# A nanobody against a haloarchaeal TIM barrel

A histidine marks this site, its ring able both to form hydrogen bonds and to lie against other side chains. Nearby are a loop with accessible backbone and a helix bearing a glutamate and a hydrophobic patch. The target is a xylose isomerase-like TIM barrel domain-containing protein from Haloferax sp. Atlit-12N. All structures and binding effects here are computed, not measured.

Target: MDTVVLPYLDAAHFDSAEAVTETAALVESVAVPLKDAGFDFCYHNHDHELTSVSGEYETALDLLAAELETVDLELDVGWVQAAGHDPVTFLERHADHIDLVHAKDIVTATRTPVEAGTGDVDFKAIEVAVRDAGCSWAIYEHDSPSDPLDSLSHGAGFLSAWKKR

Starting nanobody: QVQLVESGGGLVQAGGSLRLSCAASGSDFIAFYDGWYRQAPGKQRELVATINLFGIINYADSVKGRFTISRDNAKNTVYLQMNSLKPEDTAVYYCRHYILQDDTLYLYWGQGTQVTVSS

The two are predicted to dock like this:
Amino acid sequence: MDTVVLPYLDAAHFDSAEAVTETAALVESVAVPLKDAGFDFCYHNHDHELTSVSGEYETALDLLAAELETVDLELDVGWVQAAGHDPVTFLERHADHIDLVHAKDIVTATRTPVEAGTGDVDFKAIEVAVRDAGCSWAIYEHDSPSDPLDSLSHGAGFLSAWKKR
Amino acid sequence: QVQLVESGGGLVQAGGSLRLSCAASGSDFIAFYDGWYRQAPGKQRELVATINLFGIINYADSVKGRFTISRDNAKNTVYLQMNSLKPEDTAVYYCRHYILQDDTLYLYWGQGTQVTVSS
């Protein structure tokens, strides 16, 4: 089954609980016919979705996840952590909605994406949470590498070493 | 970037008709989800009608059977045909477009157009 990923929603989608609810409805309206045609549909988060909204949910991304039925999240744990939230807790909270975990490292104090293993993300804790939740495993990627070829080689080596543990 | 240009509002007698248009300028985008909202004075803004990129349509219960949303993809224009208008349809009508461009889904609002239905 092929997967369609919506990689970015601009900030206006997350300005209020009403905006988030409307966004959930519109992406679901596209995802349902795609699923009937044999495609999965996912949204890949960044950090801006972890803004506060009114209501019972801590963040707009929490509300979005609760409102989605057909659409799954591709959860980027680095951006969750960069936004000041615990990616393990977030993953556990929304495991039923998360199709893929994107294993990205960051320096939390500067919110800077970095090479895997050089930042603040606890990949051992993430791996345990992914296994416990039964999610599909993560694909590493560096959004803003200093050298894209070196970053890609480093990410592949990191994932290989991780798998052998 | 993208601009939305609304037209077609105005004053009409109860039982009359109006057609609203909302044209999106620009190129190299996908109209992902488009719609019409309205806001009467002192009330919350409410959804009127939507159409997604597959042409799947949804209407608010208050307008079903009277209003028709349609889309001309060649002109990047969404229409709202409003028939059998009632005084309670009086509101500022806003178009809203969700446009997918360069891997980002953007949300745009029109400036609004006044529809006034007199008794």
């Amino acid at each position: 089954m092929d997967t369609v990923v919506l990689p970015y929603l601009d900030a206006a989608h997350f300005d209020s609980a009403e905006a988030v609810t409307e966004t959930a409805a519109l992406v679901e309206s596209v995802a349902v016919p795609l699923k009937d045609a044999g495609f999965d549909f996912c949204y890949h988060n960044h950090d801006h979705e972890l803004t506060s909204v009114s209501g019972e949910y801590e963040t707009a991304l929490d509300l979005l996840a609760a409102e989605l039925e057909t659409v799954d999240l591709e959860l980027d744990v680095g951006w969750v952590q960069a936004a000041g939230h615990d990616p393990v807790t977030f993953l556990e909270r929304h495991a039923d909605h998360i199709d893929l975990v994107h294993a990205k490292d960051i320096v939390t104090a500067t919110r800077t994406p970095v090479e895997a293993g050089t930042g603040d993300v606890d990949f051992k804790a993430i791996e345990v949470a992914v296994r416990d939740a039964g999610c599909s495993w993560a694909i590493y990627e560096h959004d803003s590498p200093s050298d894209p070829l070196d970053s890609l080689s480093h990410g592949a080596g990191f994932l290989s070493a991780w798998k052998k543990r | 970037q993208v601009q939305l240009v609304e037209s077609g509002g105005g004053l009409v007698q109860a039982g009359g008709s109006l057609r609203l248009s909302c044209a999106a300028s620009g190129s190299d985008f996908i109209a992902f989800y488009d719609g019409w909202y309205r806001q009467a004075p002192g009330k919350q803004r409410e959804l009127v009608a939507t159409i997604n990129l597959f042409g799947i349509i949804n209407y608010a219960d208050s307008v079903k059977g009277r209003f028709t949303i349609s889309r001309d993809n060649a002109k990047n224009t969404v229409y709202l045909q409003m028939n059998s208008l009632k005084p309670e349809d009086t509101a500022v009508y806003y178009c809203r477009h969700y446009i997918l461009q360069d891997d980002t889904l953007y949300l745009y609002w029109g400036q609004g157009t006044q529809v006034t239905v007199s008794s």

Numbering is sequential along each chain, not by an antibody scheme. Every mutation is made in the binder, on the best design so far, called the parent.

## CDR3 and the target's histidine

What happens with arginine 96 to tyrosine, aspartate 103 to tyrosine and tyrosine 106 to asparagine?

Result: The variant scores far below the parent and cannot be placed reliably. In the parent, these positions meet the target's Glu22, Pro7 and Asp10, respectively. Losing the salt bridge to Glu22 is one possible cost.

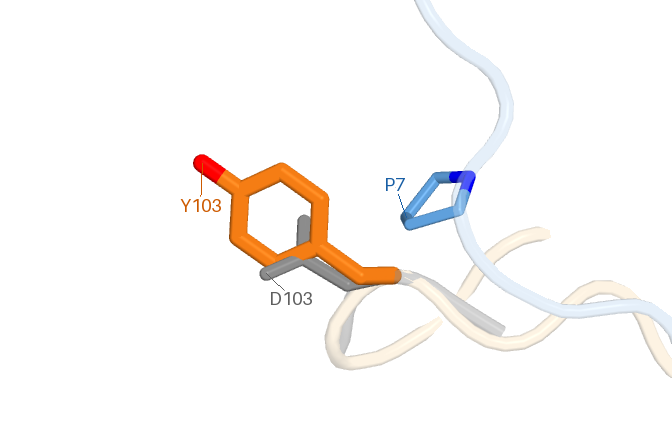
Aspartate 103 to tyrosine on the parent's pose near target Pro7, with the old side chain gray, the new one orange and the target blue. In every panel, a dashed line is a polar contact in that particular model; some don't hold up in repeat predictions, and the text doesn't count them.

What does tyrosine 98 to glycine do alone?

Result: Predicted affinity decreases sharply, and no dependable pose emerges. The tyrosine lies against the target's His13 and Leu26, so glycine probably leaves a gap and may loosen CDR3.

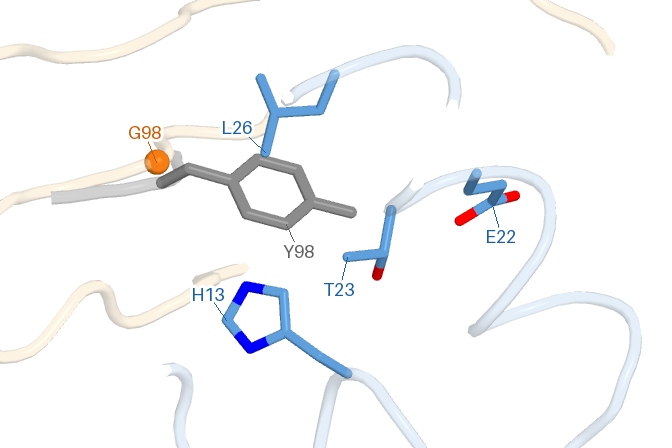
Tyrosine 98 to glycine, with target His13 and Leu26.

How about phenylalanine 32 to isoleucine, tyrosine 98 to histidine and leucine 107 to methionine?

Result: The modelled interaction gets stronger, and this becomes the parent. The binder's His98 still meets target Leu26 and now hydrogen-bonds to target His13. Met107 reaches that histidine as well as target Ala12, while the smaller Ile32 only grazes target Leu26 and Val30. Better engagement of His13 may help, but the pose shifts and no mutation is tested alone.

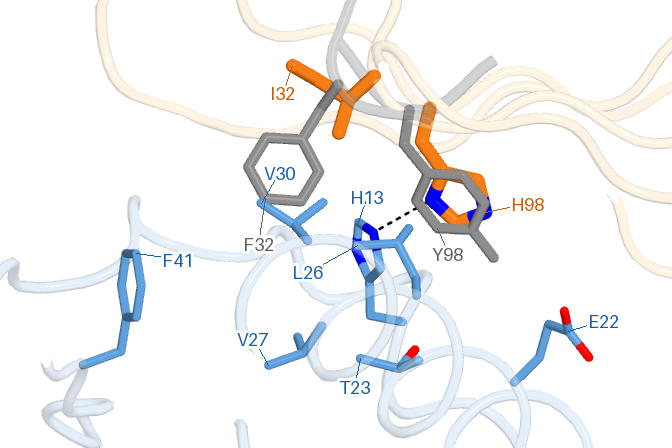
Tyrosine 98 to histidine and phenylalanine 32 to isoleucine, with target His13, Leu26 and Val30.

What comes of tyrosine 106 to asparagine by itself?

Result: Predicted affinity increases, and the mutation is kept. The tyrosine rests on target Asp10, whereas asparagine only brushes Asp10 and His13. The benefit may be indirect: the binder's His98 and Leu105 gain packing against target His13 and Leu6, although some is lost at target Glu22 and Pro7.

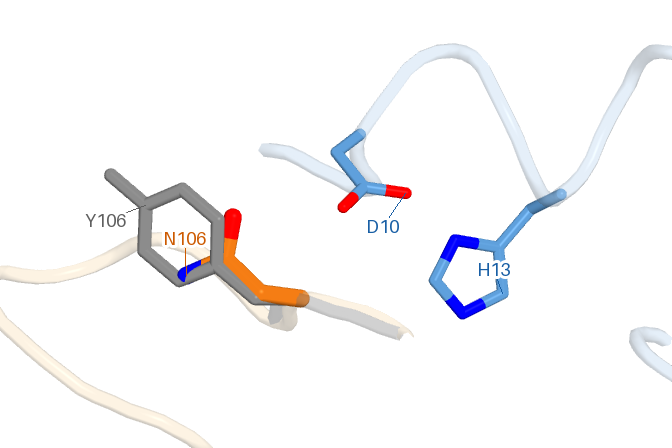
Tyrosine 106 to asparagine near target Asp10 and His13, with the old binder laid onto the new pose.

## The helix face and the neighboring loop

What follows from tyrosine 33 to isoleucine, phenylalanine 54 to tyrosine and methionine 107 to tyrosine?

Result: This trial scores far below the parent, with its placement uncertain. The parent's Tyr33 covers target Leu26, Phe54 covers target Val30, Pro33 and Leu34, and Met107 covers target Ala12 and His13. An added hydroxyl may suit the greasy patch under Phe54 poorly, but any of the mutations could be responsible.

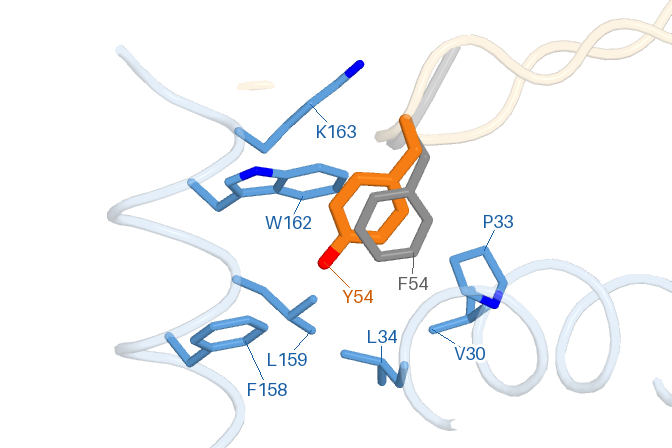
Phenylalanine 54 to tyrosine on the parent's pose, with target Val30, Pro33 and Leu34.

And isoleucine 30 to threonine, arginine 96 to tyrosine and leucine 105 to methionine?

Result: The modelled interaction gets much weaker, leaving no trustworthy pose. The binder's Ile30 has no steady partner, but Arg96 pairs with target Glu22. Leu105 sits against the target's Leu6 and Leu9 and bonds backbone to backbone with its Tyr8 and Asp10. Disturbing either anchor could explain the loss.

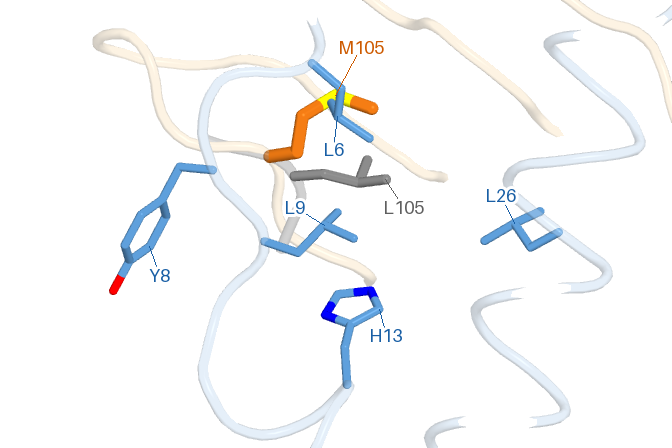
Leucine 105 to methionine, with target Leu6, Tyr8 and Leu9.

How does the design fare with histidine 98 to valine, aspartate 103 to glutamate and threonine 104 to alanine?

Result: Predicted affinity decreases greatly, and the new contacts are uncertain. Valine's side chain cannot hydrogen-bond to target His13, a plausible cost. The parent's Thr104 also leans on target Tyr8, while its Asp103 makes only glancing contact.

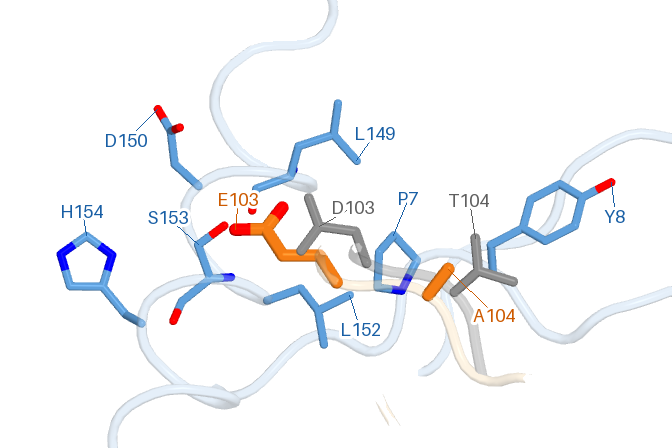
Aspartate 103 to glutamate and threonine 104 to alanine on the parent's pose, with target Pro7, Tyr8 and Leu149.

What about phenylalanine 29 to leucine, threonine 104 to glycine and asparagine 106 to tyrosine?

Result: The variant scores above the parent and replaces it. Gly104 only skims target Tyr8 and Pro148, while the restored Tyr106 lies against target Tyr8 and Asp10. The binder's Leu100 gains target Leu152, and its Leu29 has no steady contact. Since asparagine outscores tyrosine earlier, glycine may be making room for the ring, though that is not tested separately.

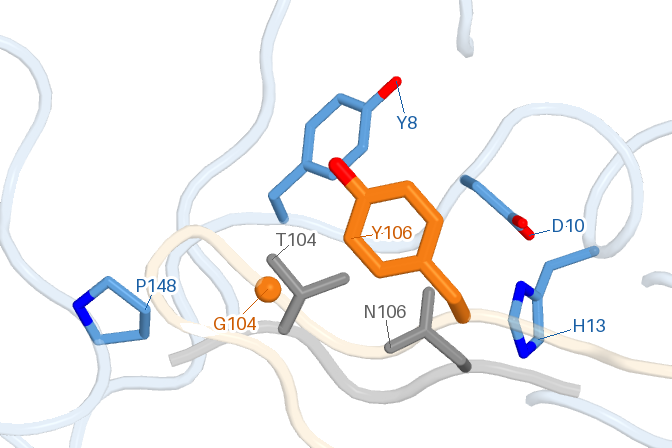
Asparagine 106 to tyrosine and threonine 104 to glycine, with target Tyr8, Asp10 and Pro148.

Where do isoleucine 32 to valine, leucine 100 to proline and leucine 105 to arginine lead?

Result: The modelled interaction gets far weaker, without a reliable pose. Arginine would bring charge to the target's hydrophobic Leu6 and Leu9, and proline may bend CDR3 where it meets target Leu152. The binder's Ile32 has little contact to lose.

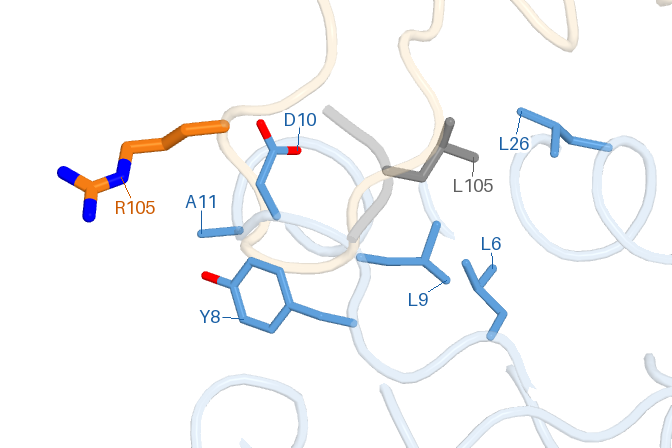
Leucine 105 to arginine on the parent's pose, with target Leu6 and Leu9.

What should we expect from leucine 29 to phenylalanine, tyrosine 33 to leucine and histidine 98 to tyrosine?

Result: Predicted affinity decreases steeply, and the binder's position is unclear. The parent's Tyr33 and His98 both cover target Leu26, and His98 bonds to target His13. Phe29 and Tyr98 are accommodated in the starting binder, so suspicion falls on Leu33 or on the combination.

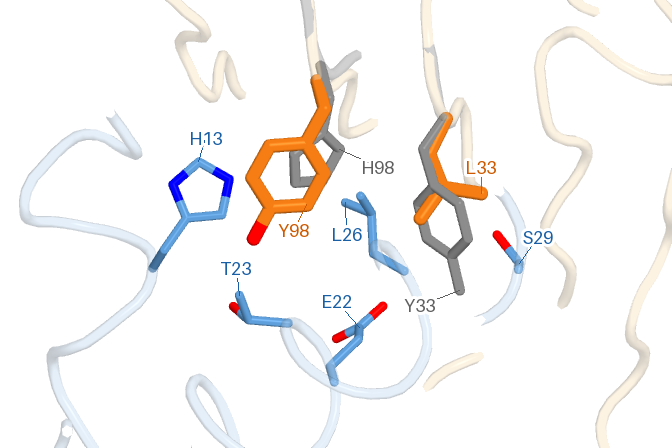
Histidine 98 to tyrosine and tyrosine 33 to leucine on the parent's pose, with target His13 and Leu26.

How do isoleucine 30 to threonine, glycine 104 to threonine and methionine 107 to leucine perform?

Result: They score far below the parent. Leu107 still meets target Ala12 and His13 but lacks the backbone hydrogen bond to target Asp10. Thr30 has no steady partner. With Thr104 back, the binder's Tyr106 leaves target Tyr8, consistent with glycine making room for it.

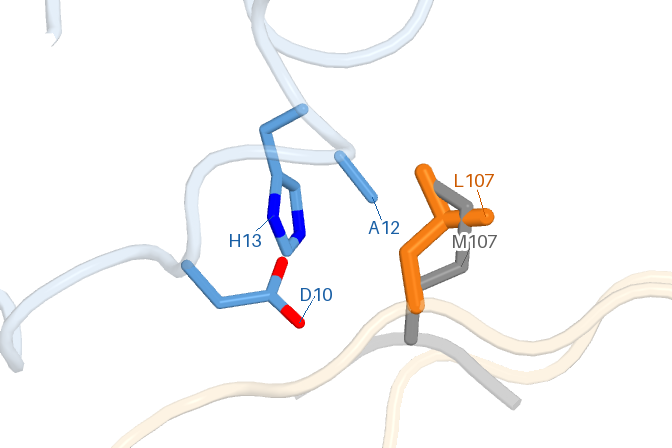
Methionine 107 to leucine, with target Asp10, Ala12 and His13.

## CDR2 and the CDR3 tip

What is the effect of isoleucine 30 to valine, asparagine 52 to lysine and aspartate 102 to glutamate?

Result: Predicted affinity decreases by a wide margin. Lys52 touches target Ser29 but loses asparagine's hydrogen bonds to its side chain and backbone. The pose shifts, the binder's Val30 reaches target Ser160, and Glu102 stays peripheral. CDR2 loses some packing against the target's Val30 and Leu34, suggesting that the short amide helps align this loop.

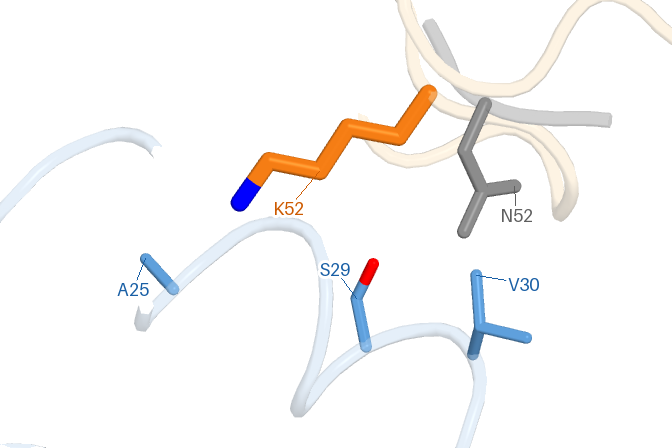
Asparagine 52 to lysine, with target Ala25, Ser29 and Val30.

What if we combine tyrosine 33 to methionine, phenylalanine 54 to tryptophan and glycine 104 to proline?

Result: The modelled interaction gets much weaker. Met33 keeps target Leu26, and Trp54 gains a hydrogen bond to the backbone of target Val30 but gives up target Leu159. Pro104 meets target Tyr8 as the binder's Tyr106 leaves it. The new bond apparently cannot offset the disturbed packing.

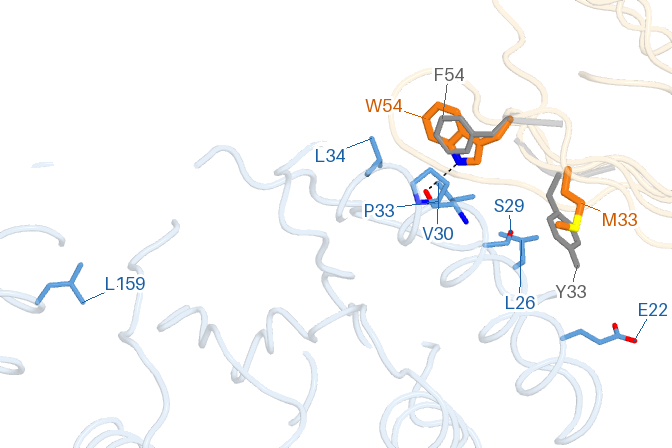
Phenylalanine 54 to tryptophan and tyrosine 33 to methionine, with target Leu26, Val30 and Leu159.

And histidine 98 to tyrosine, leucine 105 to isoleucine and methionine 107 to histidine?

Result: The variant scores far below the parent and finds no convincing pose. The binder's His98 and Met107 both engage target His13, so replacing them together may spoil that fit. The side chain facing target Leu6 and Leu9 also changes shape.

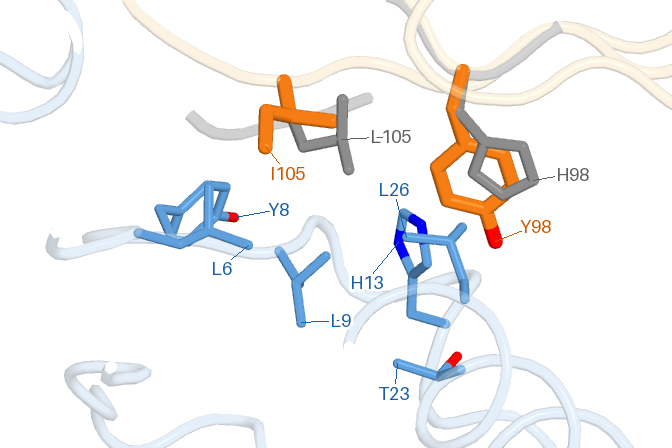
Leucine 105 to isoleucine and histidine 98 to tyrosine on the parent's pose, with target Leu6, Leu9 and His13.

What do glycine 55 to lysine, arginine 96 to phenylalanine and aspartate 102 to asparagine bring?

Result: Predicted affinity decreases, so the parent stays. The salt bridge to target Glu22 disappears, neither Phe96 nor Lys55 finds a steady partner, and Asn102 merely grazes target Leu152. The complex still forms in the model, suggesting that the bridge helps without being indispensable.

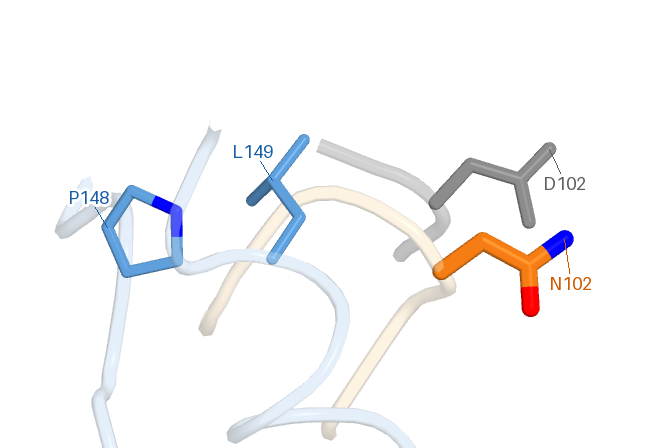
Aspartate 102 to asparagine, with target Pro148 and Leu149.

How does the design respond to isoleucine 56 to aspartate, aspartate 103 to tyrosine and leucine 105 to isoleucine?

Result: The modelled interaction gets far weaker. Ile105 keeps leucine's contacts, and Tyr103 reaches target Leu149. Asp56 loses a light touch on the helix, and the binder's Asn52 drops its bond to the side chain of target Ser29. These modest changes do not fully explain so large a loss.

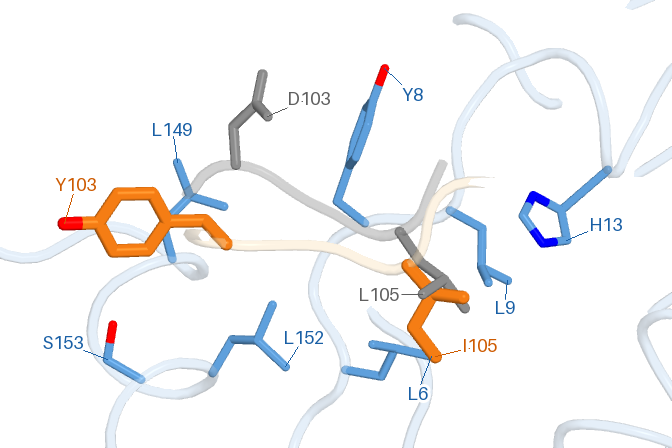
Leucine 105 to isoleucine and aspartate 103 to tyrosine, with target Leu6, Leu9 and Leu149.

What happens after leucine 53 to isoleucine, phenylalanine 54 to histidine and tyrosine 106 to tryptophan?

Result: Predicted affinity decreases sharply. Trp106 retains target Tyr8 and Asp10, but the pose shifts and Ile53 leaves target Val30. His54 bonds to the backbone of target Ser29 while abandoning target Val30, Leu34 and Leu159. A polar ring probably covers this hydrophobic patch poorly.

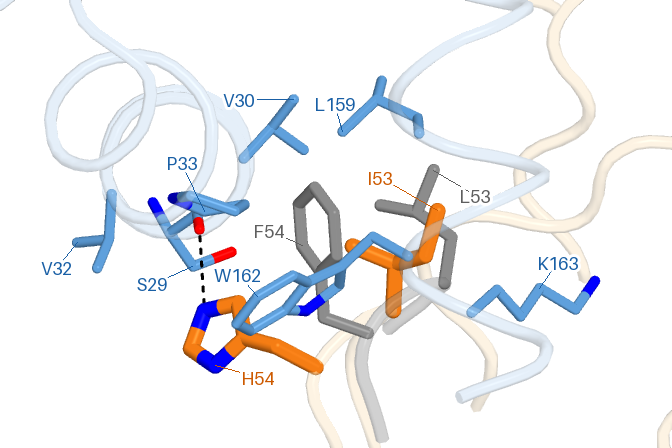
Phenylalanine 54 to histidine and leucine 53 to isoleucine, with target Ser29, Val30 and Pro33.

What about leucine 100 to isoleucine, aspartate 102 to glutamine and leucine 105 to tyrosine?

Result: This trial scores far below the parent, and its pose is unresolved. Tyrosine may be too bulky beside target Leu6 and Leu9, and isoleucine may fit target Leu152 differently. The parent's Asp102 has only faint contacts.

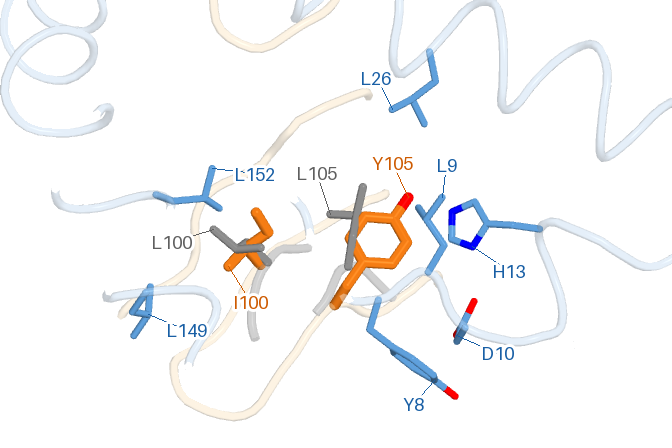
Leucine 105 to tyrosine and leucine 100 to isoleucine on the parent's pose, with target Tyr8, Leu9 and Leu152.

## The whole interface

The best design comes from the eighth trial and differs from the start by carrying Leu29, Ile32, His98, Gly104 and Met107. It scores far above the start, with a confidently predicted interface.

Final sequence: QVQLVESGGGLVQAGGSLRLSCAASGSDLIAIYDGWYRQAPGKQRELVATINLFGIINYADSVKGRFTISRDNAKNTVYLQMNSLKPEDTAVYYCRHHILQDDGLYMYWGQGTQVTVSS

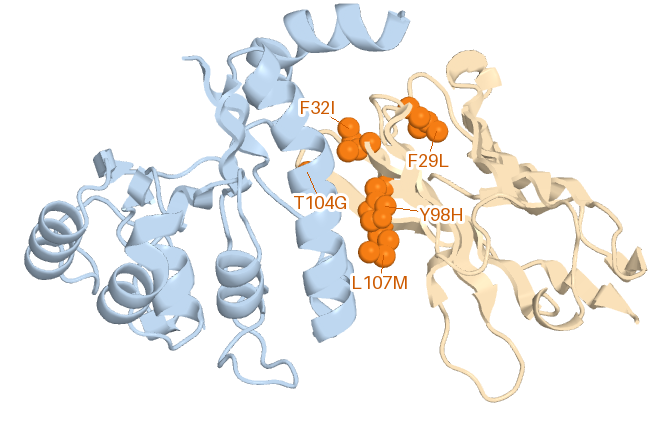
The final complex, with the target pale blue, the binder pale orange and side chains that differ from the start as orange spheres.

In CDR3, the predictions favor a hydrogen-bonding histidine at 98 and a flexible methionine at 107 around target His13, with leucine at 105 where the backbones pair. Glycine at 104 accompanies tyrosine at 106 beside target Tyr8, although asparagine scores better at 106 when 104 is threonine.

Along the target's helix, they favor a positive Arg96 and a hydrogen-bonding Tyr37 facing target Glu22, an aromatic Tyr33 over target Leu26, the Asn52 amide at target Ser29, and nonpolar Leu53 and Phe54 on the hydrophobic patch.

They disfavor removing the ring at 98, replacing Leu105, adding polarity or bulk at 54, and giving up the polar contacts at 52 or 96. Most of these preferences come from combined mutations, so each position's share remains an inference.